# Reading a ribosomal protein surface, one mutation at a time

The target is uL23 from Ruegeria pomeroyi, a protein of the large ribosomal subunit. The binder is an antibody Fv, a VH paired with a VL. Residues are numbered sequentially along each chain.

Target, uL23: MSAKAQHYDVIRKPIITEKSTMASENGAVVFEVSIDSNKPQIKEAVESLFGVKVKAVNTTITKGKVKRFRGQLGKRKDVKKAYVTLEEGNTIDVSTGL

Starting design, VH and VL: VH: QVQLVQSGAEVKKPGSSVKVSCKASGGIFRRSVVSWVRQAPGQGLEWMGGIMPIYGLTNYAQKFQGRVTITADESTSTAYMELSSLRSEDTAVYYCARREGPSEDDAGKTIWGQGTMVTVSS VL: DIQMTQSPSTLSASVGDRVTITCRASQSITGNFAWYQQKPGKAPKLLIYKASSLQSGVPSRFSGSGSGTEFTLTISSLQPDDFATYYCQQNSVLRWTFGGGTKVEIK

Modelled complex:
């Protein structure tokens, strides 16, 4: 299955942090994903973009903070993260080059 | 069609660095996967690392970890490979290779640059 | 890392011969598997991808087969133009491994 443009719309970027490195050691990879995506869409996108089999997807949403600018309320965007567990024998080897 | 043009041959001293460029024409560069492969005289092909520009993701072969840096400039559709702390055994032809994307079907669209000879001598 | 053992390292054959080159992986290959041809002074040329898919412009005498840990490149009737070194390759997204190469000598 070839990657499609909509898969790039679902998977926004991989997240490389100390916490996500620990998840990778347990067979999970962390991504920032589209806020309106669901677990099946995330699974399909990861499988198509990276050529792997996904065992499970767990998501979290971090709510954006409300800020005032010139007396008007503004809100930073919510961030959705996906913790993607791969089937045995599958890996996504990535680094930021740091 | 997609073409890859690499920078010209270089002669370097041990301990210095080299940065080879790979300019792509055609295709969607940011969604491509660019790899760097070297070949010492009379030897086989050796993968050094690669980059997926859309995510800024890199991976390096263990042998080169810490000495190689691969980057991409989307505005010029150019990938770069920099190898530091050069030794005489780094004398090789350095190739870039590009595929349109990460999927198995995109592997059939892999093309290679012409190669860049890097000579490291005292 | 996956290791690729390619055999034979050198092969002599006559024009018209059926030639078989084998590549064995240290682990089961779930990603993409490819075969390349390289002539002296030239960049590698892709022949086969996805283990058995023939690249556009490659003569039909070339074929690939295999899965798991064992893969084969076959040239059904060797031609003078087929004198070259052949490399197997596995690739996943941002990780490649090449075999050691097979030099095919015509005669």
């Amino acid at each position: 299955m070839s990657a499609k443009a909509q898969h790039y719309d679902v998977i926004r970027k991989p997240i490389i942090t100390e916490k996500s490195t620990m998840a990778s050691e347990n067979g999970a990879v962390v991504f920032e994903v589209s806020i309106d995506s669901n677990k099946p869409q995330i699974k399909e996108a990861v499988e198509s973009l990276f050529g792997v089999k996904v065992k499970a997807v767990n998501t979290t949403i971090t709510k954006g903070k409300v800020k005032r600018f010139r007396g008007q309320l503004g809100k930073r965007k919510d961030v959705k993260k996906a913790y993607v567990t791969l089937e045995e024998g599958n890996t996504i080897d990535v680094s930021t080059g740091l | 069609q997609v073409q890859l043009v690499q920078s010209g041959a270089e002669v370097k001293k041990p301990g210095s660095s080299v940065k080879v460029s790979c300019k792509a024409s055609g295709g969607i560069f940011r969604r491509s996967v660019v790899s760097w492969v070297r070949q010492a005289p009379g030897q086989g092909l050796e993968w050094m690392g690669g980059i997926m520009p859309i995510y800024g993701l890199t991976n390096y072969a263990q042998k080169f970890q810490g000495r190689v840096t691969i980057t991409a400039d989307e505005s010029t559709s150019t990938a770069y490979m920099e190898l530091s702390s050069l030794r005489s055994e780094d004398t090789a032809v350095y190739y870039c290779a590009r595929r349109e994307g990460p999927s198995e079907d995109d592997a059939g669209k892999t093309i290679w640059g012409q190669g860049t000879m890097v000579t490291v001598s005292s | 890392d996956i290791q690729m053992t390619q055999s034979p390292s050198t092969l002599s054959a006559s024009v018209g011969d059926r030639v078989t080159i084998t590549c064995r992986a240290s682990q089961s290959i779930t990603g993409n598997f490819a075969w390349y041809q390289q002539k002296p002074g030239k960049a590698p040329k892709l022949l086969i991808y996805k283990a058995s898919s023939l690249q556009s412009g490659v003569p039909s005498r070339f074929s690939g087969s295999g899965s798991g840990t064992e893969f084969t490149l076959t040239i059904s009737s060797l031609q003078p133009d087929d004198f070259a070194t052949y490399y197997c390759q596995q690739n996943s997204v941002l990780r490649w491994t090449f075999g050691g190469g097979t030099k095919v000598e015509i005669k």

Every structure here is modelled, and every ranking comes from computed interfaces, not measured affinities. Whether any of these designs really binds is unknown.

In the starting model, VH does most of the touching. Tyr55 in CDR-H2 lies across target residues Tyr8, Ile11, Arg12, Lys13, Pro14, Leu49 and Phe50, and its side chain hydrogen-bonds to the backbone of Ile11. Nearby, VH Arg31 and Ile54 contact target Tyr8, while Leu57, Thr58 and Asn59 reach target Pro14 and the loop from Asp93 to Ser95. CDR-H3 places Pro102 against target Ala3 and Leu49, and Ser103 against Ser2. From VL, Val93 meets target Phe50.

Each variant below is compared with the running best, which at first is this starting design.

## VH M52D/P102F with VL R95N

What happens when CDR-H2 gains an acid, CDR-H3 swaps proline for phenylalanine, and CDR-L3 loses an arginine?

Prediction: the variant ranks far lower, and the starting design remains the running best. Pro102 had rested on target Ala3 and Leu49, with Met52 lightly touching Tyr8 and Phe50, and VL Arg95 close to Asp93. The model gives no reliable placement for the replacements. Aspartate is probably a poor match for the aromatic surroundings of position 52, but the three mutations cannot be separated.

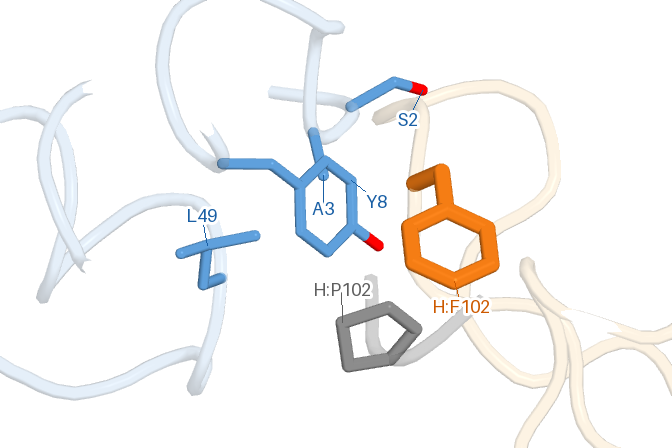
VH P102F laid onto the earlier design's pose, with the old side chain in gray, the new one in orange and target residues Ser2, Ala3, Tyr8 and Leu49 in blue. These views use one predicted model apiece and draw its polar contacts as dashes; only those that persist from model to model count as bonds in the text.

## VH R31K/L57F/S103N

Can three fairly conservative swaps, one in each VH loop, be made together?

Prediction: predicted binding is reduced, so the running best is unchanged. Before the change, Arg31 packed against target Tyr8, Leu57 against Pro14 and Val94, and Ser103 against Ser2. None of the new side chains settles into a trustworthy position. Phenylalanine may be too large for the space leucine filled, though nothing here isolates it from the other two.

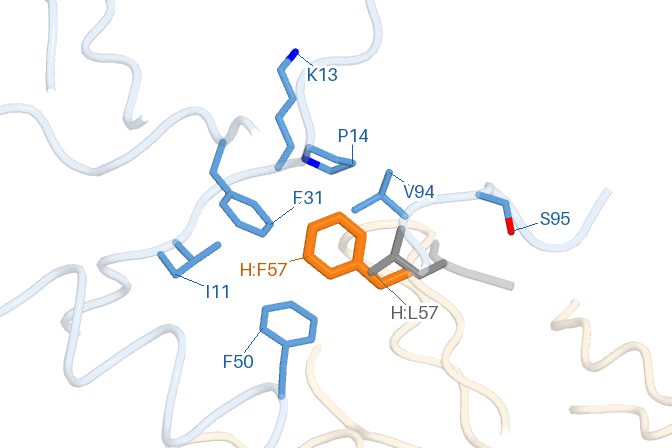
VH L57F beside target residues Ile11, Lys13, Pro14, Phe31, Phe50, Val94 and Ser95.

## VH Y55L

Can leucine stand in for the tyrosine in CDR-H2?

Prediction: this variant ranks lower and is not carried forward. Tyr55 touches seven target residues, from Tyr8 through Pro14 to Phe50, and hydrogen-bonds to the backbone of Ile11. Leucine is still hydrophobic, but it has neither an aromatic ring nor a hydroxyl, so it cannot make that side-chain hydrogen bond. That loss likely explains the drop, although the model offers no dependable view of the new contacts.

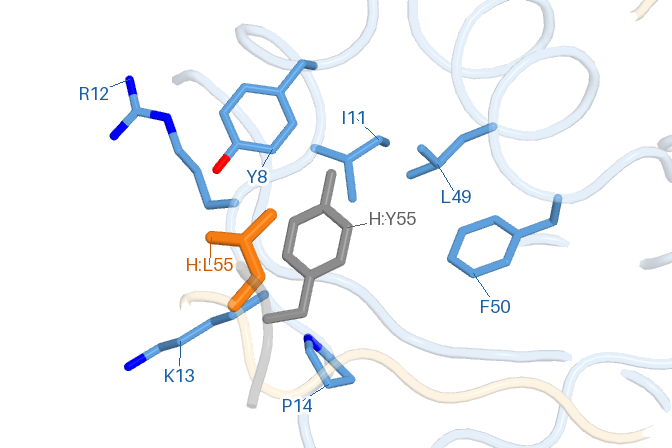
VH Y55L among target residues Tyr8, Ile11, Arg12, Lys13, Pro14, Leu49 and Phe50.

## VH I54V

Does trimming a single carbon from the neighboring isoleucine matter?

Prediction: yes, the variant ranks lower, and the running best stays put. Ile54 packs against target Tyr8. Valine has the same hydrophobic character but is smaller, so it probably covers the tyrosine less well. Its own contacts are not resolved with any confidence.

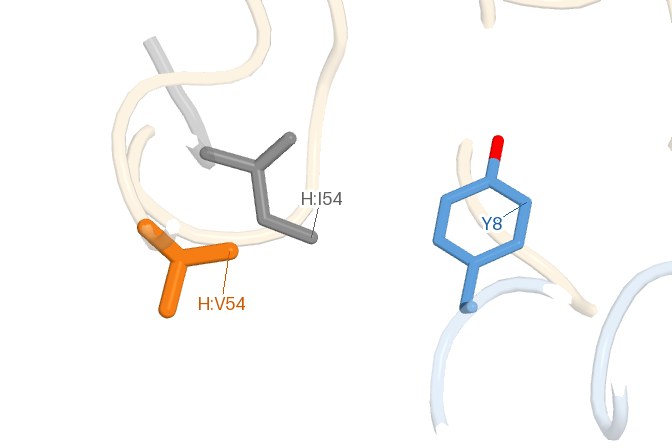
VH I54V facing target residue Tyr8.

## VH P102D

What does a negative charge do at the CDR-H3 proline position?

Prediction: predicted binding is greatly reduced, and proline is retained. Pro102 sits on target Ala3 and Leu49, two nonpolar side chains. Aspartate is charged and would likely pay a price for being placed against them. This time the mutation stands alone, so the large drop belongs to position 102.

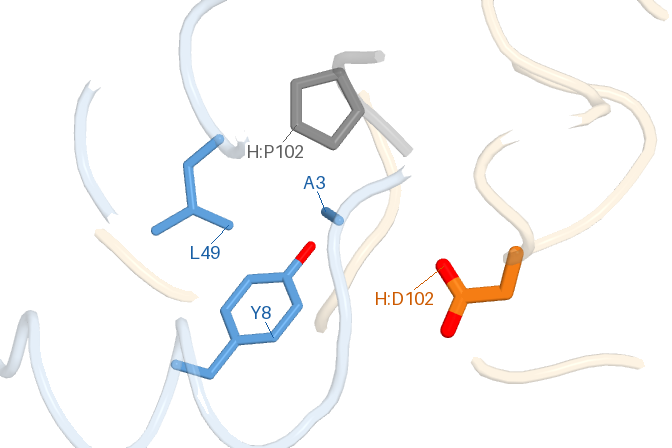
VH P102D laid onto the earlier design's pose, near target residues Ala3, Tyr8 and Leu49.

## VH S103A

What if the next CDR-H3 residue gives up its hydroxyl?

Prediction: the variant ranks higher and becomes the running best, so Ala103 is carried forward. The contacts do not obviously account for this: Ser103 packed on target Ser2, whereas Ala103 only grazes Ser48. One possibility is that the serine hydroxyl, with no hydrogen bond to the target in the model, was costly to bury.

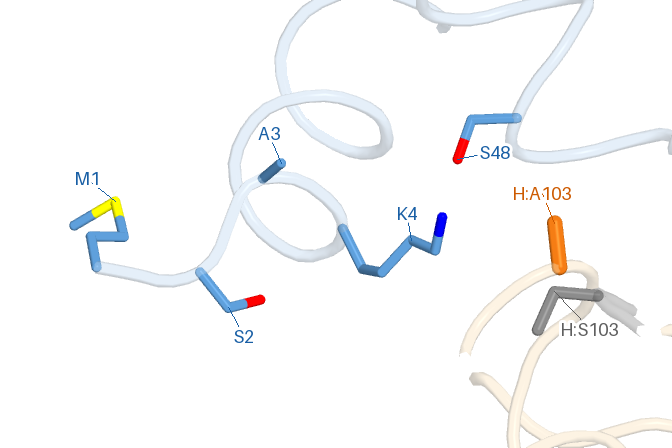
VH S103A near target residues Met1, Ser2, Ala3, Lys4 and Ser48.

## VH M52S/E104D with VL Q27A

Can the running best accept a small polar residue in CDR-H2, a shorter acid in CDR-H3 and an alanine in CDR-L1?

Prediction: it ranks far lower, and all three mutations are dropped. Glu104 had packed against target Lys4, and Met52 had brushed Tyr8 and Phe50; VL Gln27 had no steady contact to lose. Aspartate keeps the negative charge but is shorter, and serine gives up methionine's hydrophobic bulk. Either could contribute, but the combination leaves the cause open.

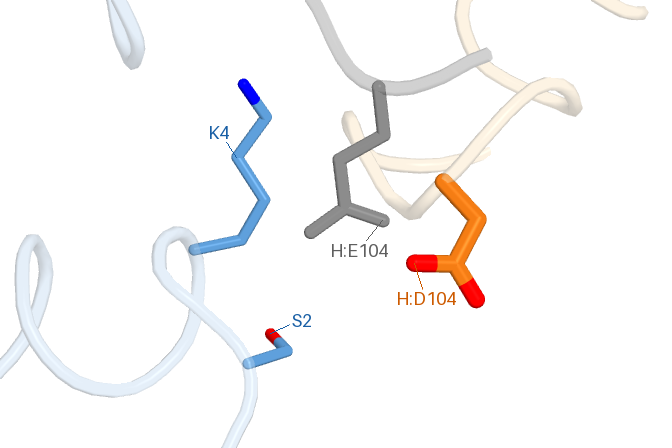
VH E104D laid onto the earlier design's pose, with target residues Ser2 and Lys4.

## VH P102W/A103D with VL R95K

How does CDR-H3 cope with a large aromatic followed by an acid, while CDR-L3 trades one positive charge for another?

Prediction: predicted binding falls sharply, and the running best is kept. In it, Pro102 packs on target Leu49, Ala103 lightly touches Ser48, and VL Arg95 forms a salt bridge with Asp93. Lysine could in principle preserve that charge pairing, so the CDR-H3 changes are the likelier trouble, but no confident model of the variant is available to confirm it.

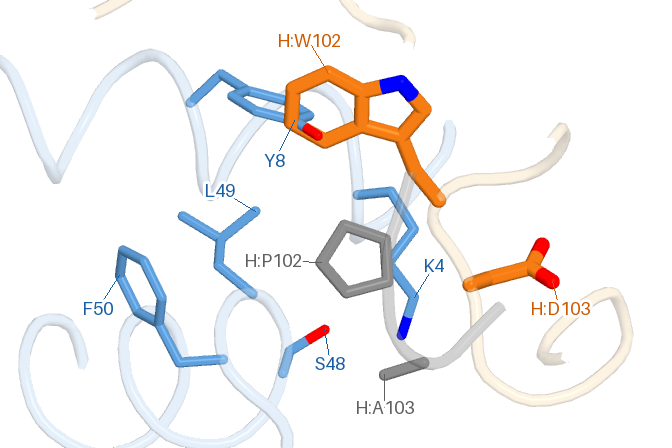
VH P102W and A103D laid onto the earlier design's pose, around target residues Lys4, Tyr8, Ser48, Leu49 and Phe50.

## VH N59T/E104K with VL Q27G

What follows from reversing the charge at position 104, alongside changes in CDR-H2 and CDR-L1?

Prediction: the variant ranks far lower and is set aside. Glu104 packs against target Lys4, and Asn59 against Asp93, while VL Gln27 again has no steady partner. Putting lysine near Lys4 would bring two positive charges together, a plausible source of repulsion. The share owed to N59T remains unknown.

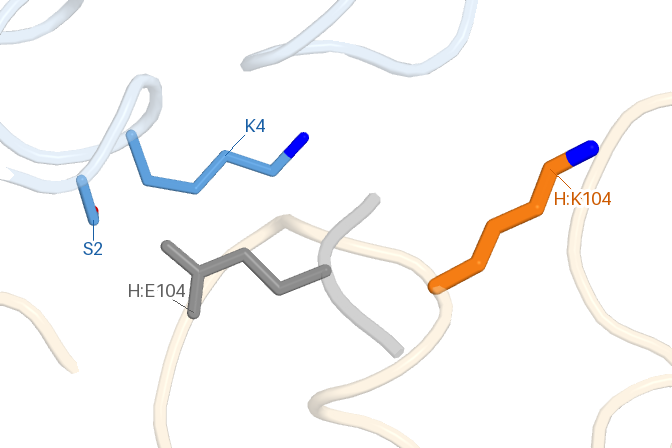
VH E104K laid onto the earlier design's pose, with target residues Ser2 and Lys4.

## VH R31P/L57I/N59D

Will CDR-H1 take a proline while CDR-H2 takes a reshaped leucine and a new acid?

Prediction: predicted binding is much reduced, and the running best holds. Arg31 had packed on target Tyr8 and hydrogen-bonded to it through its backbone. Leu57 had covered Pro14, Phe50 and Val94, and Asn59 had packed on Asp93. An aspartate at 59 would set one negative charge near another, which probably hurts, though the other two mutations may matter as well.

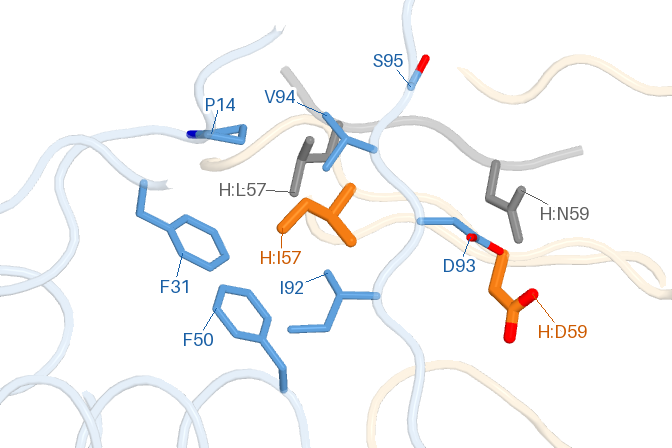
VH L57I and N59D near target residues Pro14, Phe31, Phe50, Ile92, Asp93, Val94 and Ser95.

## VH P53I/T58W with VL T30I

What do three larger, more hydrophobic side chains do across CDR-H2 and CDR-L1?

Prediction: the variant ranks higher and becomes the new running best, with all three mutations joining Ala103. Trp58 keeps the backbone-to-backbone hydrogen bond with target Ser95 and now also packs on it. VL Ile30 shifts from a light touch on Gly51 to light touches on Gly89 and Asn90, while Ile53 meets nothing steadily. Elsewhere, VH Met52 gains packing on Phe50, and Asn59 on Val94. Tryptophan's added surface may help, but the gain belongs to the set.

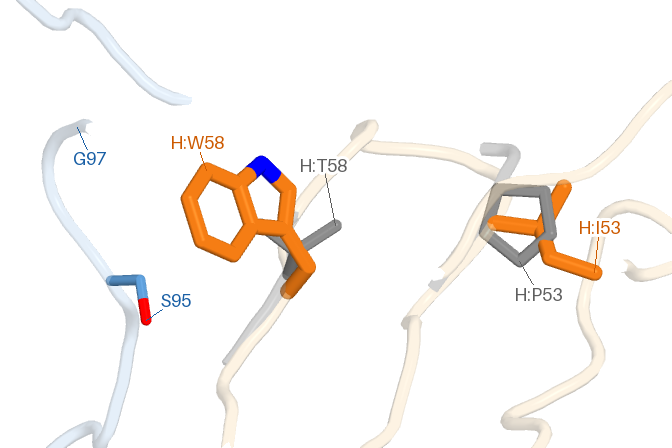
VH T58W and P53I beside target residues Ser95 and Gly97.

## VH Y55V/W58Q/N59Y

Can CDR-H2 be rebuilt at three contacting positions at once?

Prediction: it ranks far lower, and none of the three is kept. Tyr55 still had its broad contact and its hydrogen bond to the backbone of target Ile11. Trp58 packed on Ser95, and Asn59 touched Asp93 and Val94 while hydrogen-bonding to Ser95. Valine, like leucine earlier, lacks the ring and hydroxyl of tyrosine, a likely part of the loss. The other two changes cannot be judged separately.

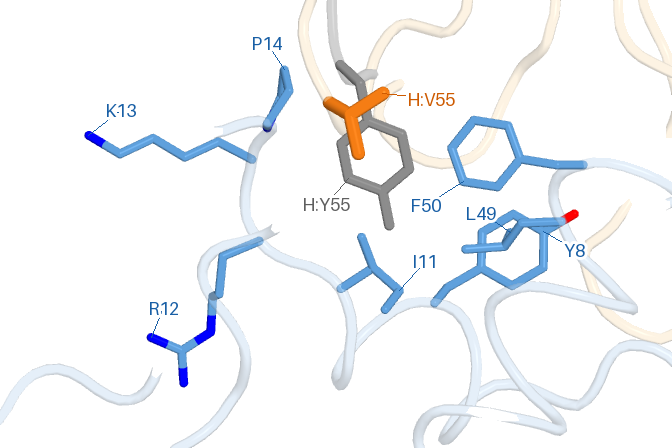
VH Y55V among target residues Tyr8, Ile11, Arg12, Lys13, Pro14, Leu49 and Phe50.

## VH P102I

If position 102 faces nonpolar residues, will isoleucine serve?

Prediction: no, predicted binding is greatly reduced, and Pro102 stays. Proline packs on target Ala3 and Leu49; isoleucine only skims Lys4 and Leu49. The whole pose shifts, and VH Asn59 loses its contacts with Asp93, Val94 and Ser95, while VL Ile30 picks up Lys53. Hydrophobicity alone is evidently not enough in the model, and proline's compact, rigid shape may be what suits this spot.

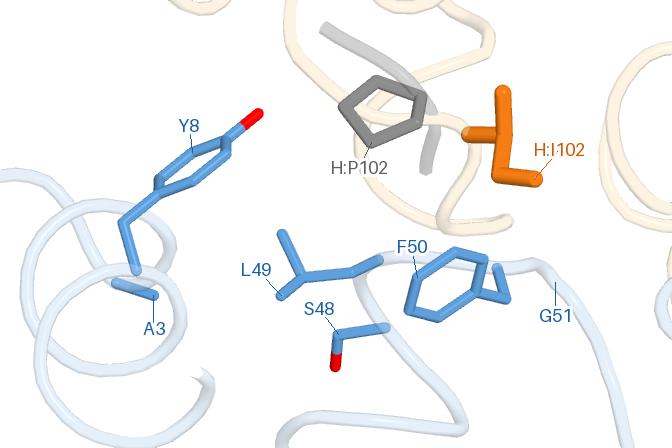
VH P102I near target residues Ala3, Tyr8, Ser48, Leu49, Phe50 and Gly51.

## VH R31W/M52I/A103S

Does a bigger aromatic in CDR-H1 pay off when paired with isoleucine at 52 and a return to serine at 103?

Prediction: the variant ranks far lower, leaving the running best in place. Trp31 actually touches more, adding target Lys4 to Ala5 and Tyr8, with a backbone hydrogen bond to Tyr8. But Ile52 keeps Phe50 and loses Leu49, Ser103 trades Ser2 and Ala3 for a faint touch on Ser48, and Asn59 loses Val94 and its hydrogen bond to Ser95. Those losses plausibly outweigh the tryptophan's gains, with no single culprit identified.

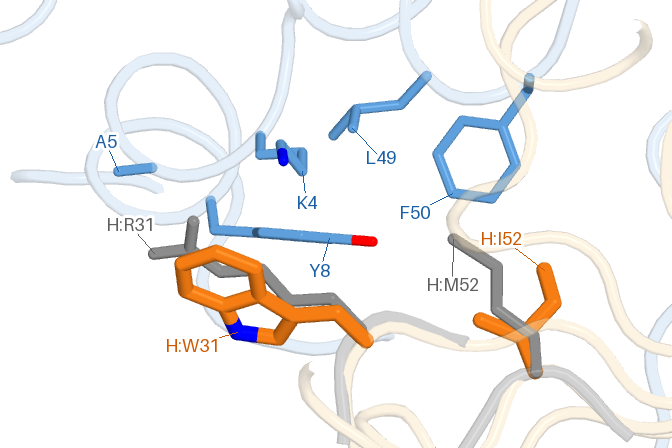
VH R31W and M52I around target residues Lys4, Ala5, Tyr8, Leu49 and Phe50.

## VH V34I

Does one extra carbon matter at a CDR-H1 position away from the target?

Prediction: predicted binding is essentially unchanged, and Val34 is retained. Neither valine nor isoleucine has a steady target contact. The two are similar in size and polarity, which fits the flat result.

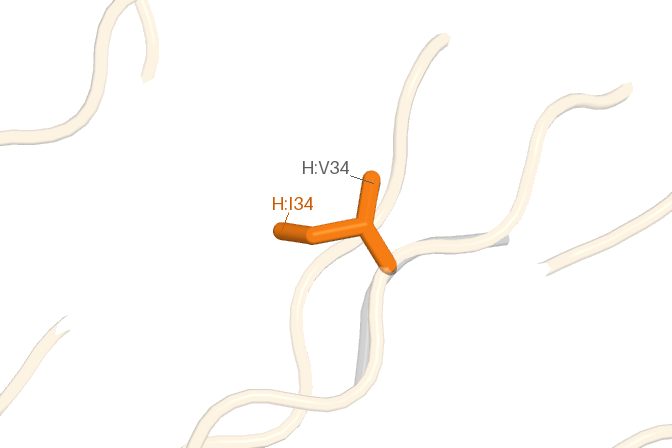
VH V34I, with no target residue close enough to be drawn.

## The overall best

The best design carries VH P53I/T58W/S103A and VL T30I. It ranks far higher than the start, with moderate confidence in its modelled interface.

Final design, VH and VL: VH: QVQLVQSGAEVKKPGSSVKVSCKASGGIFRRSVVSWVRQAPGQGLEWMGGIMIIYGLWNYAQKFQGRVTITADESTSTAYMELSSLRSEDTAVYYCARREGPAEDDAGKTIWGQGTMVTVSS VL: DIQMTQSPSTLSASVGDRVTITCRASQSIIGNFAWYQQKPGKAPKLLIYKASSLQSGVPSRFSGSGSGTEFTLTISSLQPDDFATYYCQQNSVLRWTFGGGTKVEIK

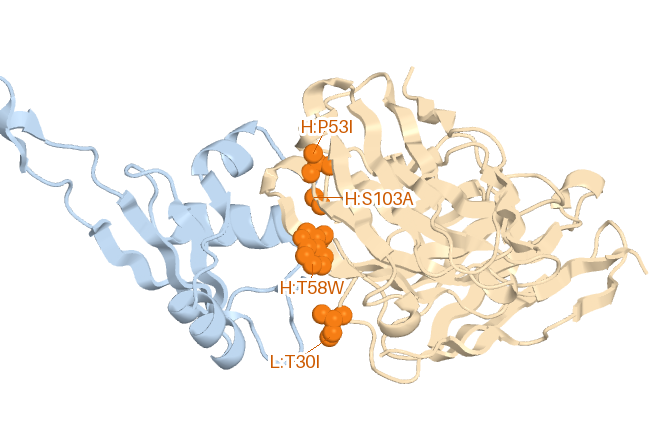
The whole final complex, with the target in pale blue, the binder in pale orange and the side chains that differ from the start as orange spheres.

## What this target wants from a binder

The predictions favor a VH-led interface centered on Tyr55. That position wants an aromatic ring with a hydroxyl, able to cover target residues from Tyr8 to Phe50 and bond to the backbone of Ile11; leucine alone is predicted to be worse, and valine fails within a group. Beside it, Ile54 is favored over the smaller valine against target Tyr8.

In CDR-H3, keep proline at 102. Aspartate and isoleucine each fail alone, and phenylalanine and tryptophan fail in combinations, so neither charge nor extra hydrophobic bulk looks like a substitute. At 103, small and nonpolar is favored: alanine beats serine directly, and the polar alternatives appear only in losing groups. The neighboring Asp105 and Asp106 hydrogen-bond with target residues Met1 to Ala3 in the final model, but were never varied.

Around the target's Asp93 to Ser95 loop, Trp58 and Asn59 are reasonable to keep, with Leu57 covering Pro14, Phe50 and Val94. The evidence is softer here, because every change at these positions came with others. The same caution applies to Arg31, Met52 and Glu104, and to VL Arg95, which pairs with target Asp93. Avoiding added negative charge near Asp93, or positive charge near Lys4, is sensible chemistry that these predictions are consistent with but do not isolate.